A histidine on a helix, flanked by a phenylalanine and an aspartate, marks this site on the target, an S-adenosylmethionine decarboxylase from a viral metagenome. All structures and changes in binding described here are predictions, not measurements.

Target sequence: MSVGKHIILDLYDVNNEILQSINTSTLYIFNDFIDHILKTANIHLLSKNIHFFDFNHENKKIDGAFTALYLLSESHLSIHTWPEKRYIAIDIFTCGNCNVEYIAQRFIDYFEPKNKKLTLLERGKYPK

Starting minibinder, 83 residues: QVSEEEDEQYEKLFILVSKLAGLQKRYEKASEDDEDNEEAEEIRERFQEVLREALEILEYFEENGTSDSVYFYKSLVKKFKNQ

In silico complex, binder last:
């Protein structure tokens, strides 16, 4: 029996209208989305830490570049974005009874990627 | 208790409002650059399409008499409509 499920979700060719709408002045919209999907999944958010980058690796000003960590009651959620690549990396680790697939699908619907890679791992199984 | 249809409409509304906020910011930036007024016009047209869809979702909620959180987005979309 596993302790939990871990989804590694890679979103490619995301909708930058949405991704680049996420910055310090508009973060409240994204926070409402996160609060909604966690509440619907019956997952309690304990704390969050979100850091926005003002410039990309070429020192060009950029919106939607951020790193976010969400501490959940039995799990965690992390989001890392590269708007210059139209790419988002998401880690979703929840208890084994939580619907991690629901949360992954909500991010897919939200960011509208043209392609994705989803890897599901079981955690806490004793190795053979 | 909300229905599956209501949940779907909430999710659509969050997405559409996020698009409106992003398009508004892009329009403001593009209209500061006089070199490409064509870009600003394309952003304006996309904005109107998204606004229409958002107003349809808000009409659904008005007809179904639902939830406190919609009030905030109703006032935000109304602000966009008056521009």
């Amino acid at each position: 029996m596993s302790v939990g499920k871990h989804i590694i979700l890679d979103l490619y060719d995301v909708n930058n209208e949405i991704l680049q709408s996420i910055n310090t002045s508009t973060l409240y919209i994204f926070n409402d989305f996160i609060d909604h999907i966690l509440k619907t999944a019956n997952i309690h958010l304990l704390s969050k830490n979100i850091h926005f980058f003002d410039f990309n690796h070429e020192n060009k000003k950029i919106d939607g570049a951020f790193t976010a960590l969400y501490l959940l009651s039995e799990s965690h959620l992390s989001i890392h974005t590269w708007p210059e690549k139209r790419y988002i990396a998401i880690d979703i680790f929840t208890c084994g009874n939580c619907n991690v697939e629901y949360i992954a699908q909500r991010f897919i619907d939200y960011f509208e990627p043209k392609n994705k890679k989803l890897t599901l791992l079981e955690r806490g199984k004793y190795p053979k | 208790q909300v229905s599956e249809e209501e949940d779907e409409q909430y999710e659509k509304l969050f997405i559409l409002v996020s698009k409106l906020a992003g398009l508004q910011k892009r329009y403001e930036k593009a209209s500061e650059d006089d070199e490409d007024n064509e870009e600003a016009e394309e952003i304006r047209e996309r904005f109107q399409e998204v606004l229409r869809e958002a107003l349809e979702i808000l009409e659904y909620f008005e007809e179904n008499g639902t939830s406190d959180s919609v009030y905030f987005y109703k006032s935000l979309v109304k602000k966009f409509k008056n521009q």

The binder's first helix supplies most of the interface. Its Tyr10 and Phe14 rest against that histidine, target His36, while its Glu11, Lys19, Lys25 and Arg26 form salt bridges with target Arg106, Glu112, Asp63 and Glu17, respectively. From the third helix, Phe72 and Tyr73 reach target Tyr28 and Asp32. Each candidate makes substitutions in the parent sequence, the best binder so far, and is compared with it.

The Ala21→Val candidate is predicted to associate far more readily than the parent sequence. On the first helix, alanine only grazes target Thr26 and Ile29, whereas valine settles against target Ser21. The larger side chain probably fills spare room, outweighing a lost hydrogen bond between binder Ser18 and target Ser21. Val21 is carried forward.

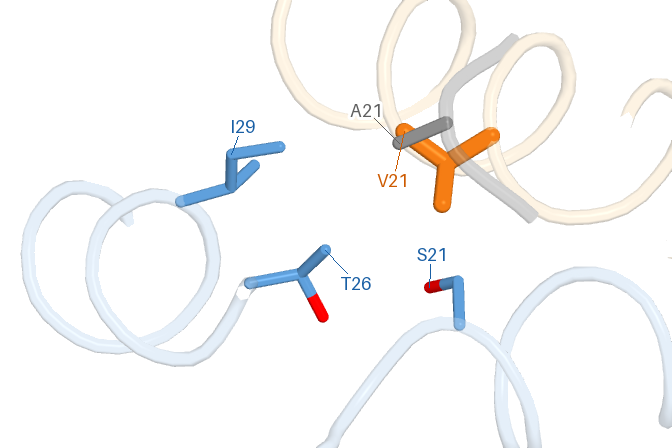
Ala21→Val, with the old side chain gray, the new one orange, and target Ser21, Thr26 and Ile29 blue. Here and below, any dashes link polar atoms that lie close in one sampled model; the text counts only contacts that most of the models share.

Asp7→Glu/Tyr10→Glu/Tyr73→Pro brings a loss in computed affinity. Binder Glu7 leaves target His36, although Glu10 still touches it. Proline gives up tyrosine's hydrogen bond to target Asp32 and its contact with target Ile29, and may also distort the third helix. No single substitution can be blamed.

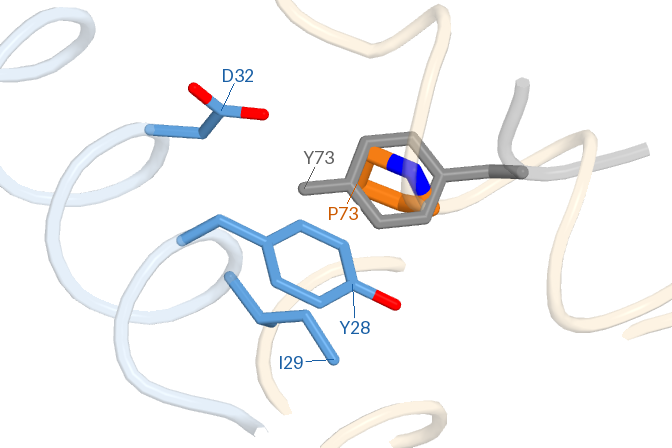
Tyr73→Pro beside target Tyr28, Ile29 and Asp32.

Tyr73→Trp seems, in the model, to disfavor complex formation. Tryptophan still lies against target Ile29 and Asp32 but makes no hydrogen bond to the aspartate, suggesting that this polar link matters more than ring size.

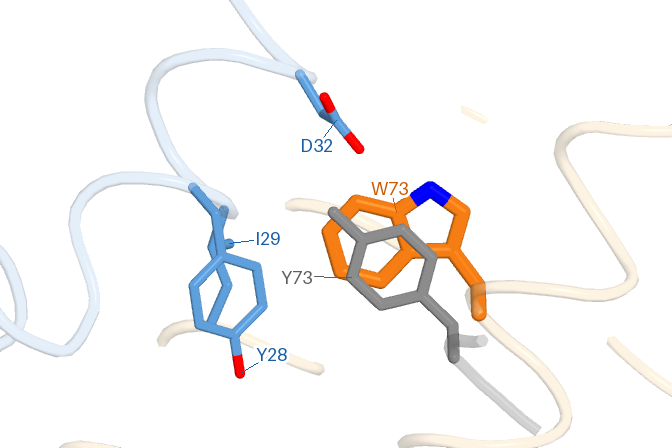
Tyr73→Trp beside target Tyr28, Ile29 and Asp32.

Leu23→Asp produces much looser predicted binding. Leucine leans on target Glu17, and the candidate has no reliable bound arrangement. Placing a carboxylate beside that glutamate plausibly replaces packing with repulsion.

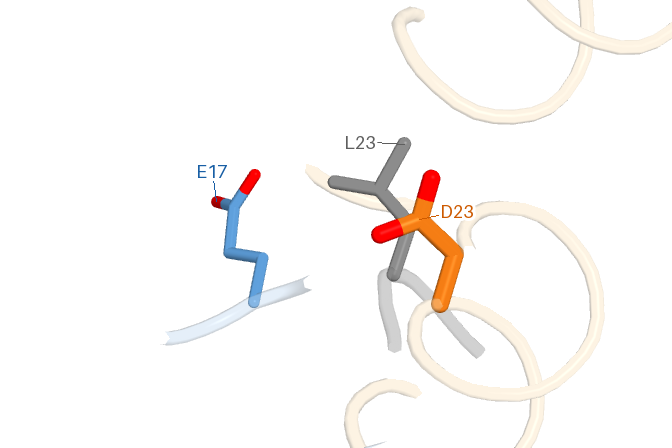
Leu23→Asp near target Glu17.

The Phe14→Tyr/Ile15→Thr/Val21→Leu candidate is modelled as a weaker binder. Position 14 trades target Asp32 for Tyr110, which position 15 continues to touch, and position 21 shifts from target Ser21 to Thr26. Leucine may be too long for the space valine fills, but its effect is not isolated.

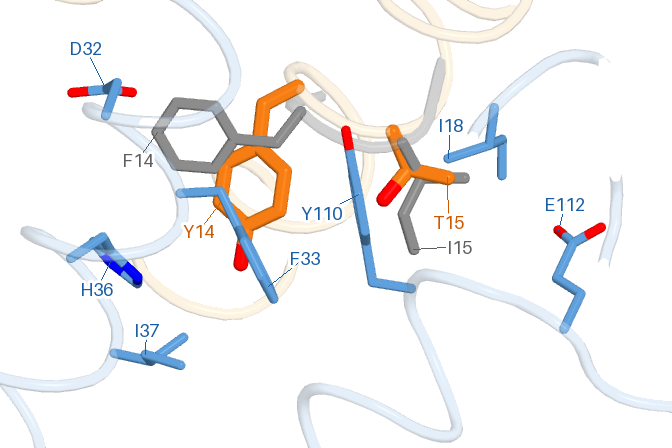
Phe14→Tyr/Ile15→Thr among target Asp32, Phe33, His36 and Tyr110.

With Asp7→Gly/Ile15→Trp/Lys25→Leu, the binder is expected to associate far less readily. The original residues meet target His36, Tyr110 and Asp63, respectively, and the candidate cannot be placed with confidence. Helix loosening by glycine, crowding by tryptophan and removal of lysine's charge are all possible causes.

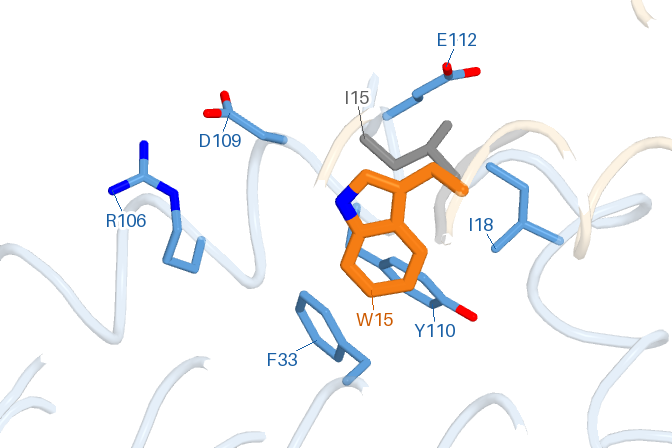
Ile15→Trp, laid onto the parent's pose, near target Ile18, Phe33 and Tyr110.

Lys25→Arg shows a loss in predicted affinity. Either side chain forms a salt bridge with target Asp63, so the local contacts do not explain it. Elsewhere, binder Tyr10 gains a hydrogen bond to target Asp32, and binder Glu11 loses its packing against target Arg106.

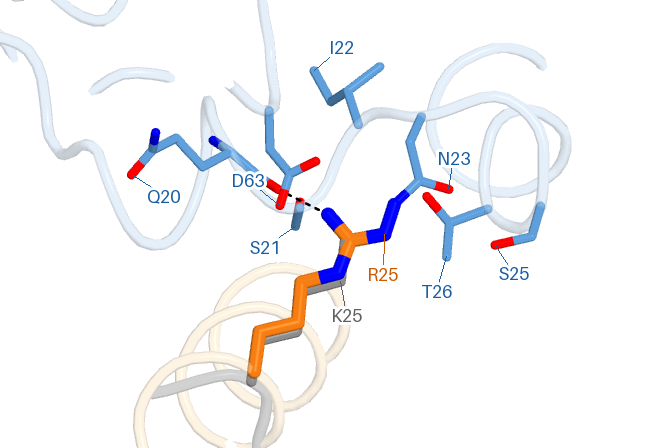
Lys25→Arg with target Gln20, Asn23 and Asp63.

Phe14→Tyr appears to leave modelled complex formation about unchanged. The ring stays against target Phe33 and His36 while exchanging Asp32 for Tyr110. The added hydroxyl seems tolerated, which points to Thr15 or Leu21 as the liability in the earlier candidate containing Tyr14. The parent sequence keeps phenylalanine.

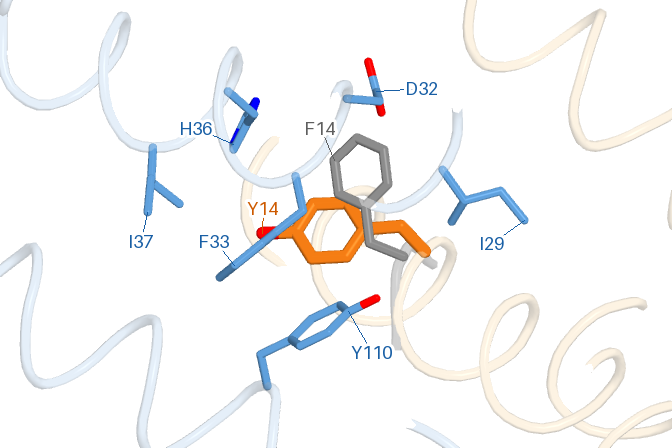
Phe14→Tyr among target Asp32, Phe33, His36 and Tyr110.

Gly22→Tyr gives looser computed binding. Glycine scarcely reaches target Glu17 and Ser21, while tyrosine contacts both and hydrogen-bonds to target Gln20. However, binder Arg26 loses its packing and salt bridge with target Glu17, so the ring may displace something more valuable than it adds.

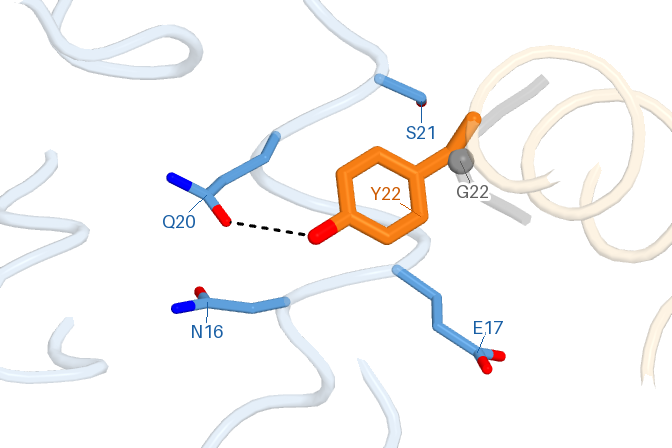
Gly22→Tyr next to target Glu17, Gln20 and Ser21.

The Asp7→Glu candidate is predicted to be a much weaker binder. Aspartate sits against target His36, and with glutamate no dependable complex emerges. Since the charge is unchanged, length is the likely problem, though it is unclear why the earlier triple substitution containing Glu7 suffers less.

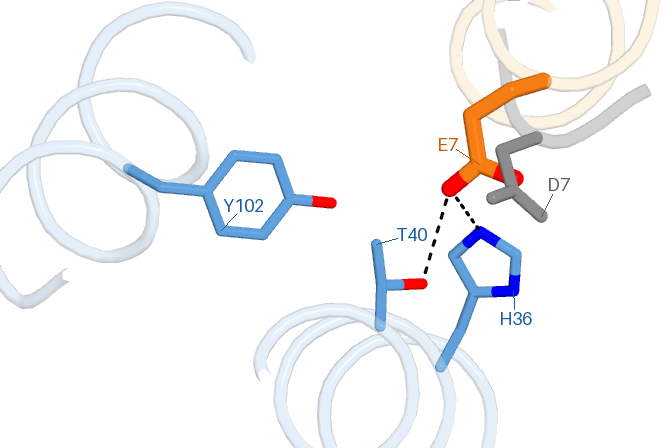
Asp7→Glu near target His36, Thr40 and Tyr102.

The Ser18→Ala candidate associates more readily in the model. Serine hydrogen-bonds to target Tyr110, whereas alanine nestles against target Ile18. A methyl group probably suits that nonpolar neighbor better than a hydroxyl, and alanine also favors helices. Ala18 joins the parent sequence.

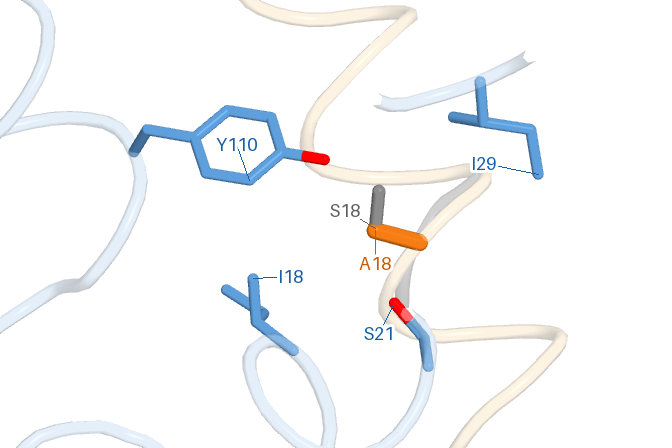
Ser18→Ala among target Ile18, Ser21, Ile29 and Tyr110.

Ile15→Thr registers a drop in predicted affinity. Isoleucine presses on target Tyr110, but threonine only brushes that ring and its neighbors. The smaller, more polar side chain presumably covers the aromatic surface less well.

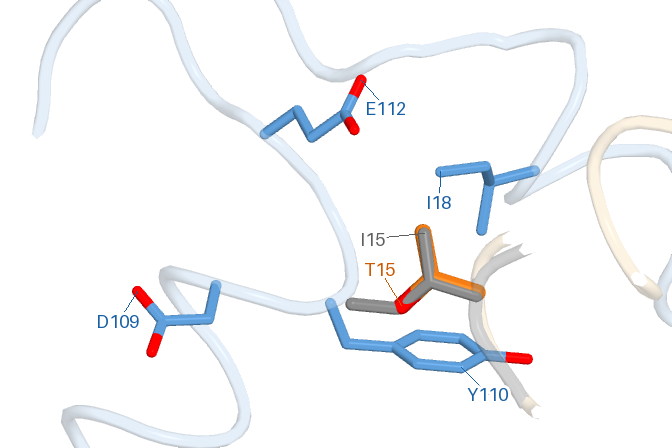
Ile15→Thr with target Ile18, Asp109, Tyr110 and Glu112.

Ser69→Val seems to leave predicted complex formation essentially unaffected. This third-helix serine has no persistent target contact, and valine merely skims target Asp32, apparently too lightly to matter. The substitution is not kept.

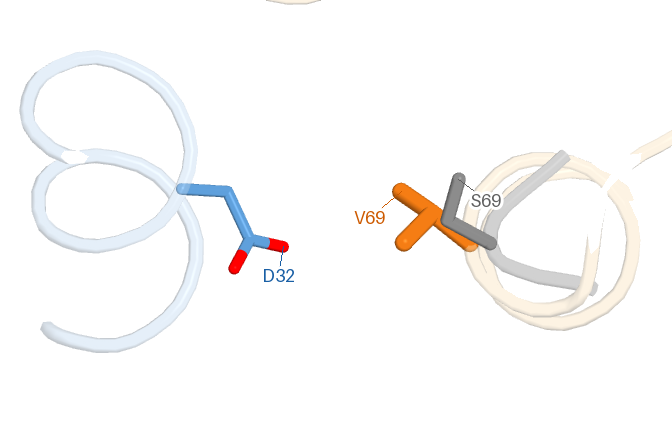
Ser69→Val near target Asp32.

Tyr10→Asp/Ala18→Ile/Lys25→Gln produces far looser modelled binding. No trustworthy placement is found, leaving the cause open. The substitutions remove a ring from target His36, add bulk beside target Ile18 and withdraw the charge paired with target Asp63.

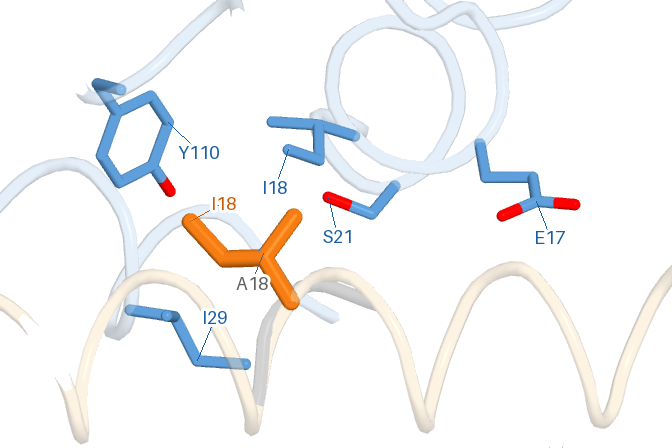
Ala18→Ile, laid onto the parent's pose, near target Ile18, Ser21 and Tyr110.

Lys25→Arg, now alongside Ala18, is again computed to make a weaker binder. Arginine retains the salt bridge to target Asp63 and even adds packing there. The contacts give no reason for the preference for lysine, but it holds in both backgrounds.

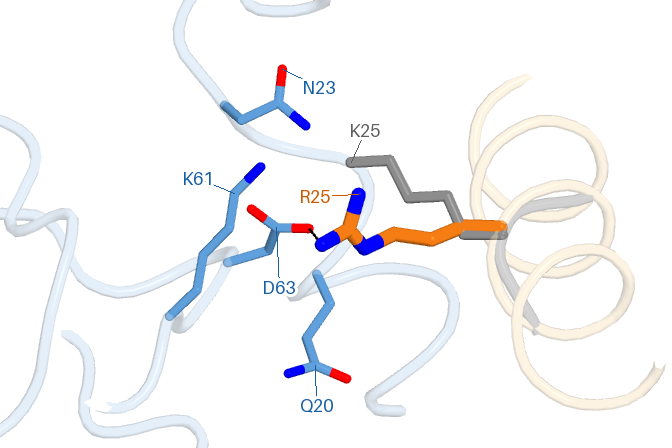
Lys25→Arg with target Gln20, Asn23, Lys61 and Asp63.

The Glu11→Val/Ile15→Thr/Phe72→Lys candidate is predicted to associate far more readily. Position 11 gives up a salt bridge to target Arg106 and a hydrogen bond to target Tyr102, and valine lodges against target Phe33 and Arg106. Binder Asp7 now hydrogen-bonds to target His36 and Tyr102. Lysine at 72 replaces ring contact with target Tyr28 by a salt bridge to target Asp32. Binder Thr15 makes only glancing contacts and is unfavorable alone, so the gain probably comes from Val11, Lys72 or both. All three are carried forward.

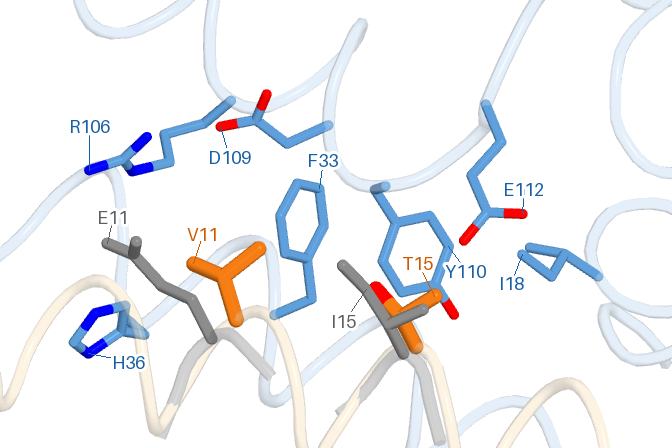
Glu11→Val/Ile15→Thr among target Phe33, His36, Arg106 and Tyr110.

Val17→Ser/Glu28→Asn/Tyr73→His yields a gain in computed affinity. Serine maintains contact with target Ile29, and binder position 28 has no steady partner before or after. Histidine preserves the hydrogen bond to target Asp32 and the contact with target Tyr28 while also reaching Ile29. That fit may help, but credit cannot be divided. All three enter the parent sequence.

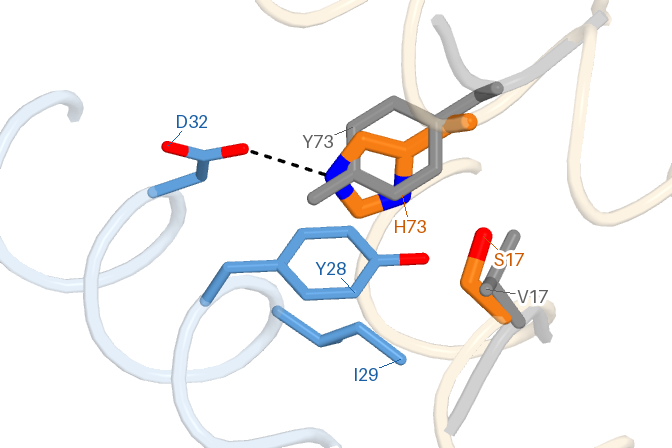
Val17→Ser/Tyr73→His beside target Tyr28, Ile29 and Asp32.

In this background, Asp7→Glu is predicted to strongly disfavor complex formation. Glutamate keeps the hydrogen bonds to target His36 and Tyr102 but loses aspartate's salt bridge to target Arg106, and binder Val11 parts from target Phe33 and Arg106. The extra methylene may push this end of the helix away.

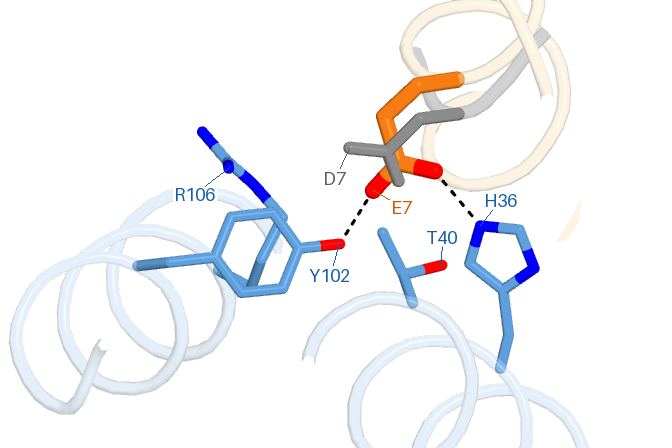
Asp7→Glu with target His36, Thr40, Tyr102 and Arg106.

The best design overall carries Glu11→Val/Ile15→Thr/Val17→Ser/Ser18→Ala/Ala21→Val/Glu28→Asn/Phe72→Lys/Tyr73→His. Its interface is confidently modelled, and its predicted binding is far better than the starting design's.

Final sequence: QVSEEEDEQYVKLFTLSAKLVGLQKRYNKASEDDEDNEEAEEIRERFQEVLREALEILEYFEENGTSDSVYKHKSLVKKFKNQ

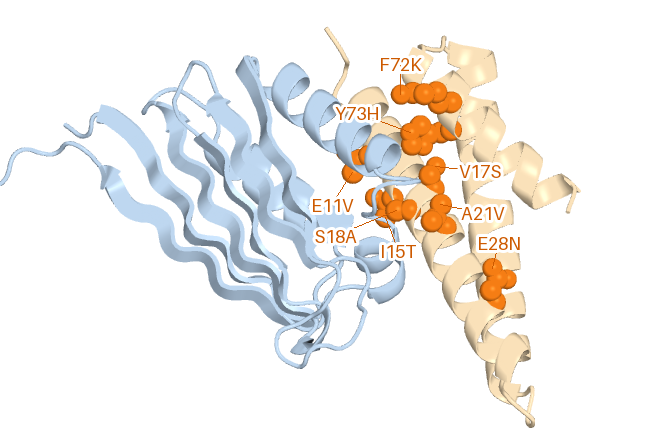
The whole final complex, with the target pale blue, the binder pale orange, and side chains that differ from the start as orange spheres.

Against this target, the predictions favor a first helix with compact nonpolar side chains: Val21 against target Ser21 and Thr26, Ala18 against target Ile18, and probably Val11 against target Phe33 and Arg106. Position 14 accepts phenylalanine or tyrosine beside target His36. Isoleucine outperforms threonine at 15 when compared directly, so restoring it is worth testing.

Around this core, they favor polar residues of a particular length: aspartate at 7 for target His36, Tyr102 and Arg106, and lysine at 25 for target Asp63. On the third helix, target Asp32 appears well served by lysine at 72 and a hydrogen-bonding ring at 73, although Lys72 and His73 appear only in combined substitutions. The predictions argue against an acid at 23 or a bulky ring at 22, both near target Glu17, against tryptophan at 73, and against lengthening Asp7 or Lys25 even when the charge is preserved.